# Designing a minibinder against a class II aldolase/adducin domain protein

The target was a class II aldolase/adducin N-terminal domain-containing protein from Candidatus Altarchaeota. Its binding site spanned two helices and the neighboring strands and loops, mixing aromatic and polar side chains.

Target sequence: MAEEYVGRKFETEFVEGDPPHSEIVGEIISAGKALHAMGLTPENAGNISVRTENGLLITVGGVSKGELNPDDVVEVVDFNFSRVKAVGRKEPSSEVPMHWLIYQCYPMAKAVIHAHDMLAVDNADKLKLTAGVHSTKEMASYGTEDQAYQVVEALKHVQYAVIRGHGIVCMGESLDEALELIINVHKSLKK

The starting binder, 64 residues long: MKIEIINDKSVRITFEDDDGDEWVILIYLMRDIEDGKWKIKVIALNLDDDDVELKVYEFVVDDN

Modelled complex:
Amino acid sequence: MAEEYVGRKFETEFVEGDPPHSEIVGEIISAGKALHAMGLTPENAGNISVRTENGLLITVGGVSKGELNPDDVVEVVDFNFSRVKAVGRKEPSSEVPMHWLIYQCYPMAKAVIHAHDMLAVDNADKLKLTAGVHSTKEMASYGTEDQAYQVVEALKHVQYAVIRGHGIVCMGESLDEALELIINVHKSLKK
Amino acid sequence: MKIEIINDKSVRITFEDDDGDEWVILIYLMRDIEDGKWKIKVIALNLDDDDVELKVYEFVVDDN
Repeated sequence: MAEEYVGRKFETEFVEGDPPHSEIVGEIISAGKALHAMGLTPENAGNISVRTENGLLITVGGVSKGELNPDDVVEVVDFNFSRVKAVGRKEPSSEVPMHWLIYQCYPMAKAVIHAHDMLAVDNADKLKLTAGVHSTKEMASYGTEDQAYQVVEALKHVQYAVIRGHGIVCMGESLDEALELIINVHKSLKK
Repeated sequence: MKIEIINDKSVRITFEDDDGDEWVILIYLMRDIEDGKWKIKVIALNLDDDDVELKVYEFVVDDN
């Protein structure tokens, strides 16, 4: 029972701000549809973010990534482990810590995608032999600081990492780049 | 060494050590919602050396 969900470890403070730029929101919605159509975001799994000048723009929790509405994408303008400041009224993804820390550690990262590609998870050792793929060292509780630390470490020298037992994370210099890499890795495994 | 104020309670430090490795140090001042104490969290990442593990340090600064 208690093992089923390791939930949100932060409280969200909602703040006033301008709506997100509609073009970027549209790109996130399109990426979500593509990932979901490939079976990589089953149910409400996964989250997609883009770096902004104020922080990051990220999908909310508890919604299908194949059916995002514009108000399902919110801007996070502050993070300090126990507290998140988000523009609007909807809770950002519980995996904000992972996204935020990637952006803080890797200036090249302009987009981050987390997806549940279980084919990649099950073939992590094979992917390690392919240049540019790392894996986290341990199984970590989802949405936790520990997961975020392991992901940040796994992304050293690479843009794509397997989160052991959970899914994958990919960073890119653009949302299209991150999405394309995920698609290419997934397709390489379906032979 | 470069020191950047990221938010009102966080700092990012980047520098190159004597071996030529790049480091990112993140420092956060936070209030822990579980015990109500002010804490400083430090995250240290060596970007170049795969054998140097990411380190996290946490200090309580508000004991009362």

All structures were predicted, and effects on binding were inferred from those models rather than measured. Each mutant was compared with the parent sequence, meaning the best design up to that point. Mutations were always in the binder.

## The loop after strand 4 and its neighbors

The first mutant had lysine in place of Ile6, leucine in place of Glu34 and alanine in place of Leu54. The first two positions made little contact, whereas Leu54 lay against target Tyr149, Val152 and Glu153. This mutant was expected to be a much weaker binder. Leu34 reached target Tyr5, but Ala54 retained only Glu153, suggesting that a methyl group covered too little of this helix.

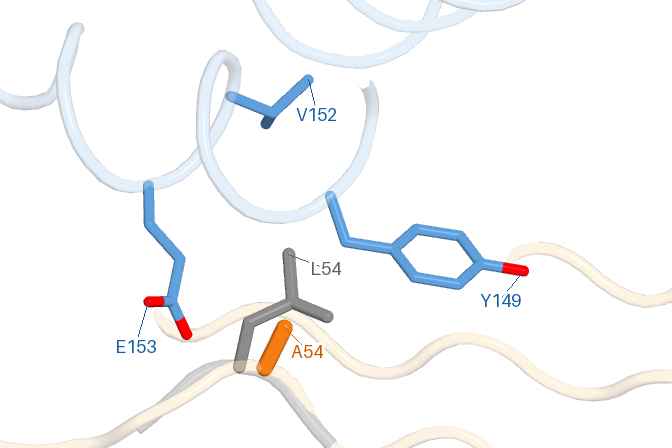
Alanine (orange) in place of Leu54 (gray), with target Tyr149, Val152 and Glu153 (blue). The close-ups each come from a single predicted structure, whose polar contacts are dashed; a bond that most other predictions lack is treated as absent in the text.

Next came isoleucine in place of Leu26, glutamine in place of Leu45 and glutamate in place of Asp48. The original residues touched target Gln104, Cys105 and Lys156, and His157, respectively. A weaker binder was predicted. Positions 26 and 48 kept their partners, while Gln45 hydrogen-bonded to target Tyr106 but left Cys105, perhaps a poor exchange for nonpolar packing.

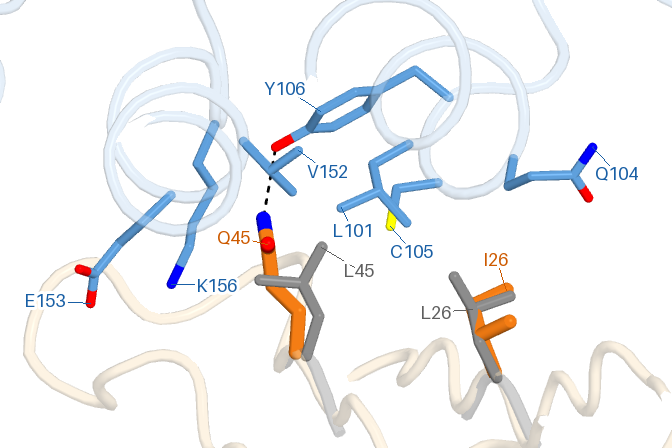
Glutamine at 45 and isoleucine at 26, near target Gln104, Cys105, Tyr106 and Lys156.

Lysine in place of Arg31 was paired with leucine in place of Val52, where backbone hydrogen bonds reached target Ser82 and Lys156, respectively. Expected binding was essentially unchanged. Both bonds survived, as is usual when the main chain makes the contact.

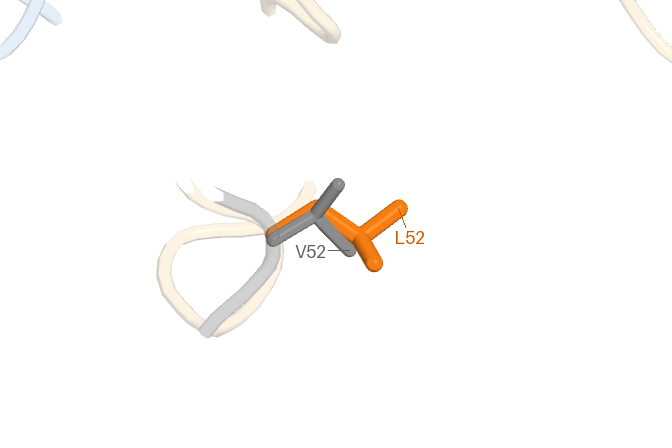
Leucine in place of Val52, with no target residue close enough to draw.

Another mutant combined alanine in place of Val52 with leucine in place of Met30, which rested on target Asn80 and Phe81. It was predicted to match the parent sequence. Ala52 kept the backbone bond, and Leu30 still covered Phe81, which apparently sufficed.

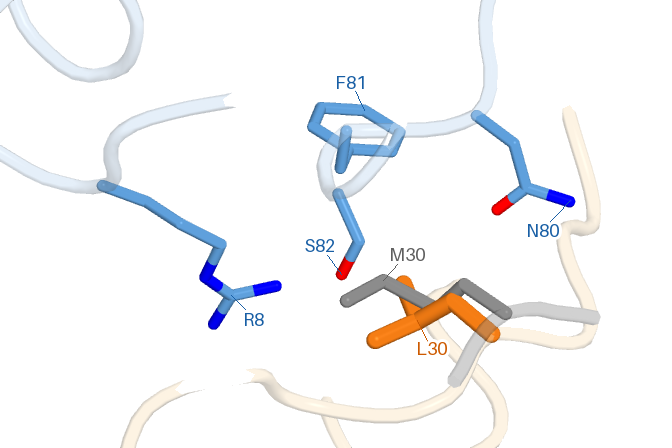
Leucine in place of Met30, near target Asn80 and Phe81.

Methionine in place of Leu26, beside target Gln104, accompanied arginine in place of Leu47, which contacted target Tyr106 and His157. Neither a stronger nor a weaker binder was expected. Met26 stayed on Gln104. Arg47 lay along Tyr106 and Pro107 and bonded to the Cys105 backbone, possibly offsetting the loss of His157.

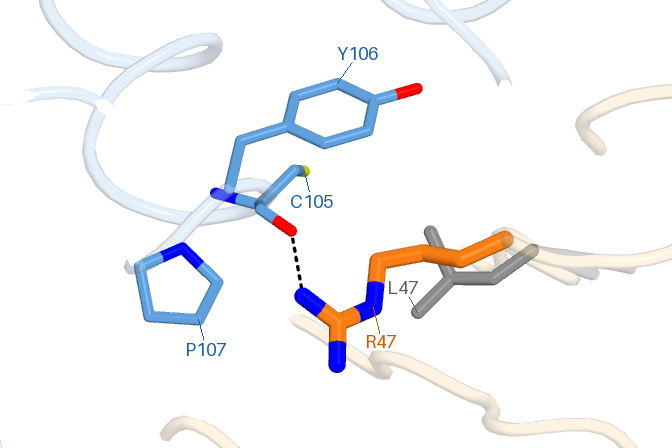
Arginine in place of Leu47, with target Cys105, Tyr106 and Pro107.

## The surface around target Phe81

Threonine in place of the binder's Lys9, which had no steady partner, came with leucine in place of Ile33, which touched target Glu11 and Ser82. The mutant was expected to be a stronger binder and became the parent sequence. Thr9 grazed target Asn80 and Arg83, and Leu33 additionally reached target Phe10; either could have helped.

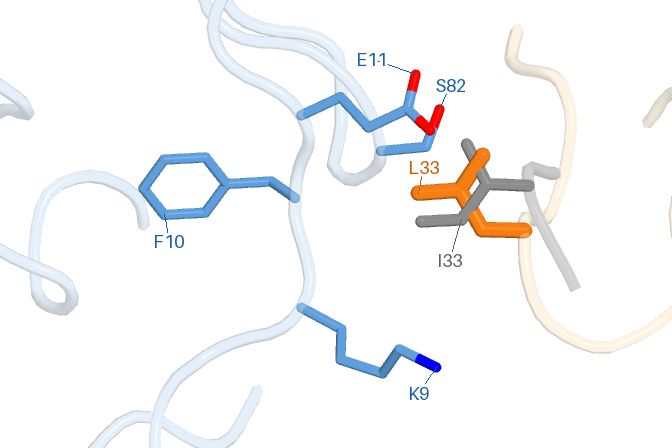
Leucine in place of Ile33, with target Phe10, Glu11 and Ser82.

The following mutant carried threonine in place of Ile6, methionine in place of Tyr28 and threonine in place of Ile43. Ile6 was peripheral, but Tyr28 contacted target Phe79, Asn80, Phe81, Trp100 and Leu101, and Ile43 spanned target Phe81 and Tyr149. The prediction was a far weaker binder. Met28 held only Phe81, which Thr43 gave up while hydrogen-bonding to Tyr149. Lost hydrophobic coverage was the likely cause.

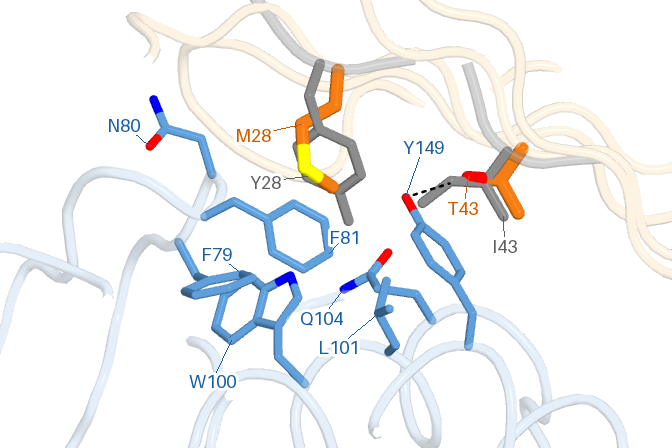
Methionine at 28 and threonine at 43, near target Phe81, Trp100, Leu101 and Tyr149.

Phenylalanine was then put in place of both Tyr28, whose hydroxyl bonded to target Trp100, and Met30, on target Asn80 and Phe81. A stronger binder was expected, and both mutations were carried forward. Phe28 lacked the hydrogen bond but still packed against Asn80, Phe81 and Leu101, while Phe30 extended to target Arg8. Flat rings probably fitted well around the target's own Phe81 ring.

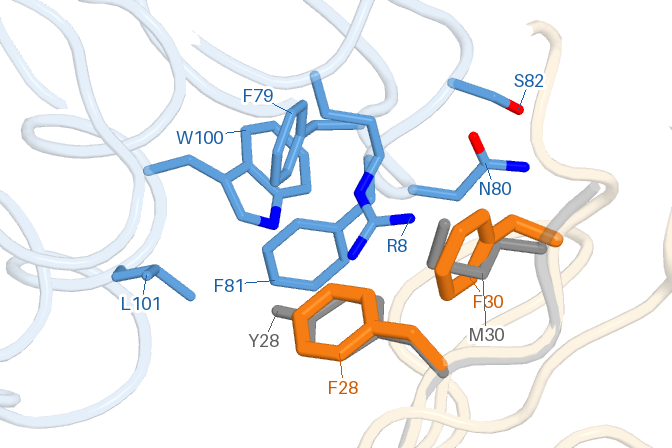
Phenylalanine at 28 and 30, near target Arg8, Asn80, Phe81 and Leu101.

## The rim of the interface

Serine in place of Asn7, leucine in place of Trp38 and proline in place of Glu53 were introduced together. Asn7 touched target Asp78, Trp38 had no steady partner, and Glu53 formed a salt bridge with target Lys137. This mutant was predicted to be a stronger binder and became the parent sequence. Ser7 hydrogen-bonded to Asp78, Leu38 stayed off the target, and Pro53 only brushed target Glu153. The serine bond or a stiffer loop may have outweighed the lost salt bridge.

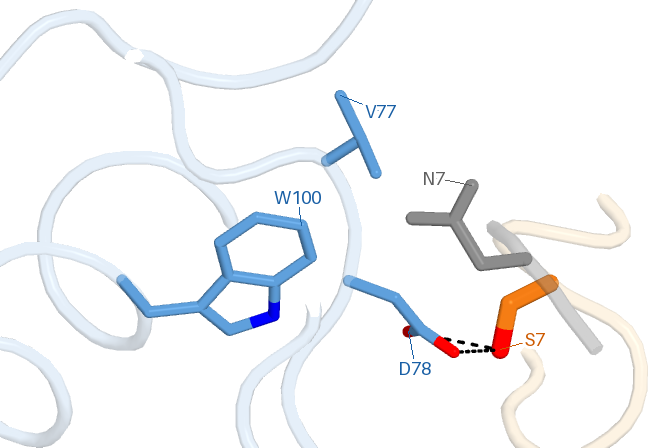
Serine in place of Asn7, with target Val77, Asp78 and Trp100.

The next mutant had leucine in place of the peripheral Ile6 and arginine in place of both Leu33 (on target Phe10, Glu11 and Ser82) and Leu47 (on target Tyr106). Predicted binding hardly moved. Arg33 added a salt bridge to Glu11, and Arg47 again reached the Cys105 backbone. Such exposed polar contacts may gain little because water competes for them.

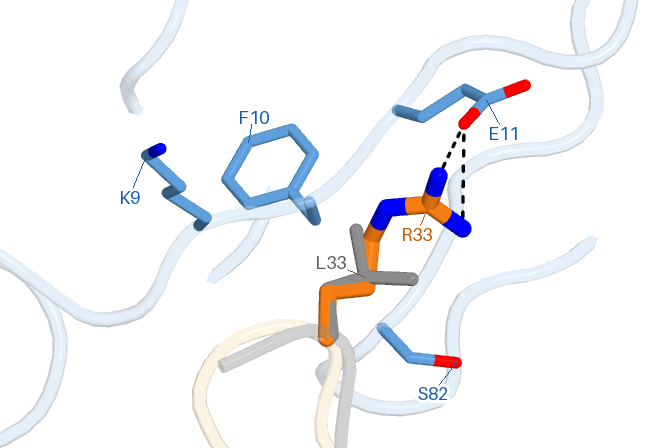
Arginine in place of Leu33, with target Phe10, Glu11 and Ser82.

## The central strands and their flanks

Tyrosine in place of Phe28, on target Asn80, Phe81 and Leu101, was combined with proline in place of Asp62 and glutamate in place of Asp63, both away from the target. An equivalent binder was expected. The hydrogen bond to target Trp100 returned, so the ring seemed to matter more than its hydroxyl. This pointed to Phe30 as the source of the earlier gain.

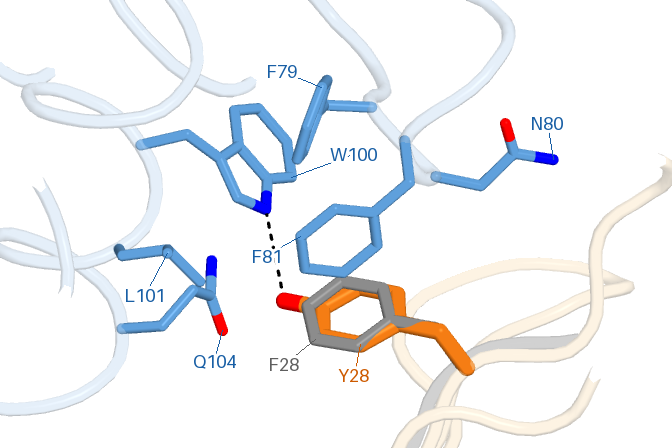
Tyrosine in place of Phe28, near target Phe81, Trp100 and Leu101.

Tyrosine in place of both Phe30 and Val56 came with tryptophan in place of Asn46. Phe30 lay on target Arg8, Asn80 and Phe81, Val56 touched target Tyr149, and the Asn46 backbone bonded to target Lys156. The mutant was expected to be a weaker binder. Positions 46 and 56 kept their partners, but Tyr30 lost Arg8, as did the salt bridge from binder Asp32. The added hydroxyl may have displaced that arginine.

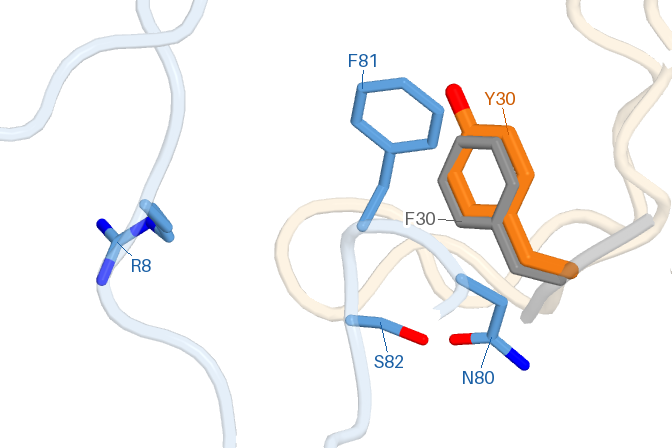
Tyrosine in place of Phe30, near target Arg8, Asn80 and Phe81.

Tyrosine in place of Leu26, which sat on target Gln104 and Cys105, was paired with isoleucine in place of Val56, on target Tyr149. A much weaker binder was predicted. Ile56 kept its contact, while Tyr26 reached target Trp100 and Leu101, and binder Phe28 lost Leu101. The bulky ring probably crowded its neighbor.

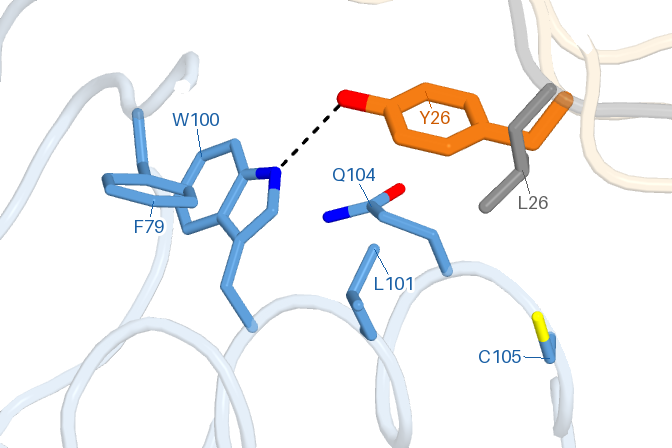
Tyrosine in place of Leu26, near target Trp100, Leu101 and Gln104.

Glutamine in place of the same Leu26 accompanied lysine in place of Arg12, which hydrogen-bonded to target Gln104. The expectation was a comparable binder. Gln26 still packed on Gln104, and Lys12 bonded to its backbone. Size thus appeared to matter more than polarity at position 26.

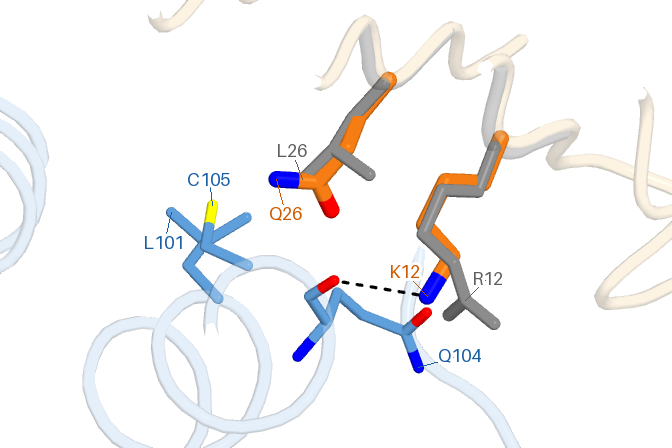
Glutamine at 26 and lysine at 12, with target Leu101, Gln104 and Cys105.

A further mutant had glutamine in place of the peripheral Ile6, arginine in place of Ser7, bonded to target Asp78, and valine in place of Lys41. That lysine lay on target Phe81, formed a salt bridge with Glu145 and hydrogen-bonded to Tyr149. It was modelled as a weaker binder. Arg7 found the backbone of target Asn54 and Val77, but Val41 kept only Phe81, so the missing polar contacts were a plausible cause.

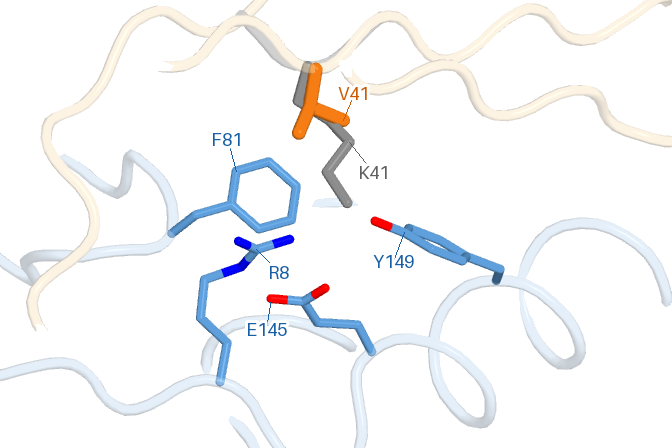
Valine in place of Lys41, with target Phe81, Glu145 and Tyr149.

Arginine in place of that Lys41 came with histidine in place of Arg12 (on target Gln104) and isoleucine in place of Leu47 (on target Tyr106). No appreciable change in binding was expected. His12 and Ile47 kept those partners, and Arg41 preserved the contacts with target Phe81, Glu145 and Tyr149, suggesting that either long cation served.

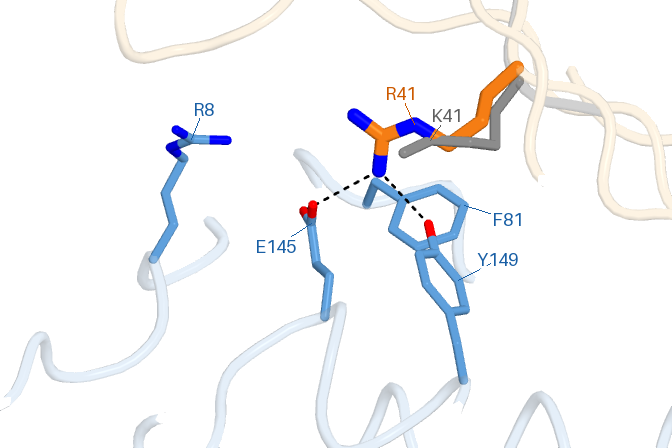
Arginine in place of Lys41, with target Phe81, Glu145 and Tyr149.

Tryptophan in place of Val24, aspartate in place of Lys39 and methionine in place of Val56 followed. The valines touched target Cys105 and Tyr149, respectively, and Lys39 lay near the like-charged target Arg8. This mutant was expected to be a far weaker binder. Met56 stayed on Tyr149 and Trp24 spread onto target Gln104 and Pro107, but binder Leu26 lost Cys105, and Phe30 and Asp32 lost Arg8. The large indole may have shifted the sheet, although the contacts did not settle the cause.

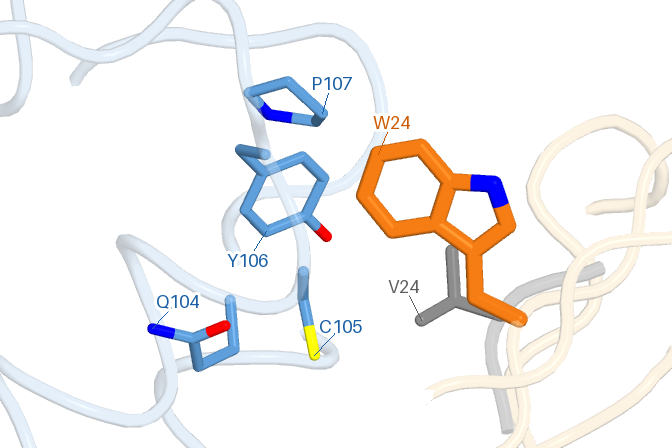
Tryptophan in place of Val24, with target Gln104, Cys105 and Pro107.

Asparagine in place of Ser7, lysine in place of Thr9 and methionine in place of Phe30 restored starting residues. The outgoing side chains contacted target Asp78, Asn80, and the Arg8–Phe81 surface, respectively. A weaker binder was predicted. Asn7 still bonded to Asp78, but binder Lys9 made no steady contact and Met30 missed Arg8, implicating positions 9 and 30.

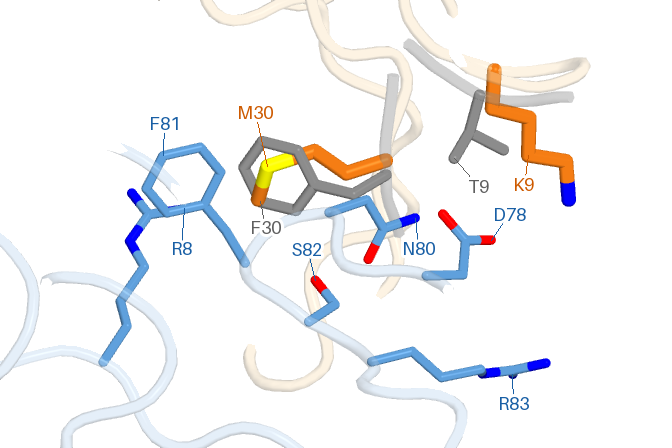
Methionine at 30 and lysine at 9, near target Arg8, Asn80 and Phe81.

## The interface as a whole

The best design carried Ser7, Thr9, Phe28, Phe30, Leu33, Leu38 and Pro53. Its interface was modelled with confidence, and it was expected to be a much stronger binder than the starting design.

Final sequence: MKIEIISDTSVRITFEDDDGDEWVILIFLFRDLEDGKLKIKVIALNLDDDDVPLKVYEFVVDDN

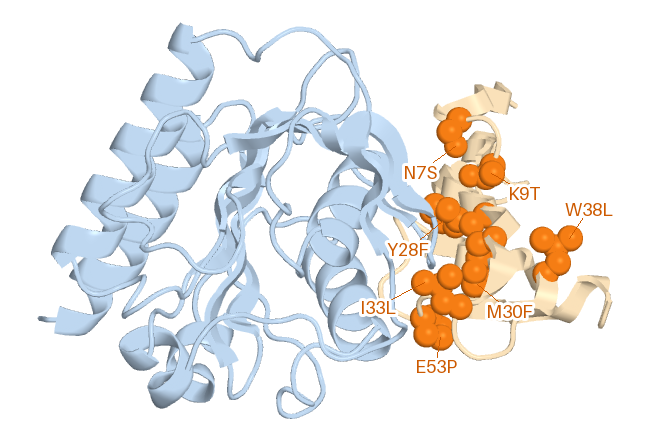
The final complex, with the target pale blue, the binder pale orange and the mutated side chains as orange spheres.

The predictions favored a hydrophobic binder face: phenylalanine or tyrosine at 28 and phenylalanine at 30 around target Phe81, with Ile43, Leu45 and Leu54 covering the target helices. They also favored lysine or arginine at 41 for target Glu145, and small hydroxyl residues at 7 and 9 for target Asp78 and Asn80. Backbone bonds to target Ser82, Lys156 and His157 allowed some side-chain freedom, notably at 31 and 52.

The models argued against bulky rings at 24 or 26, tyrosine at 30, and shortened or polar replacements at 43, 45 and 54. Every mutant that replaced Val56 was also predicted to be weaker. Because mutations always came in groups, these preferences remained inferences.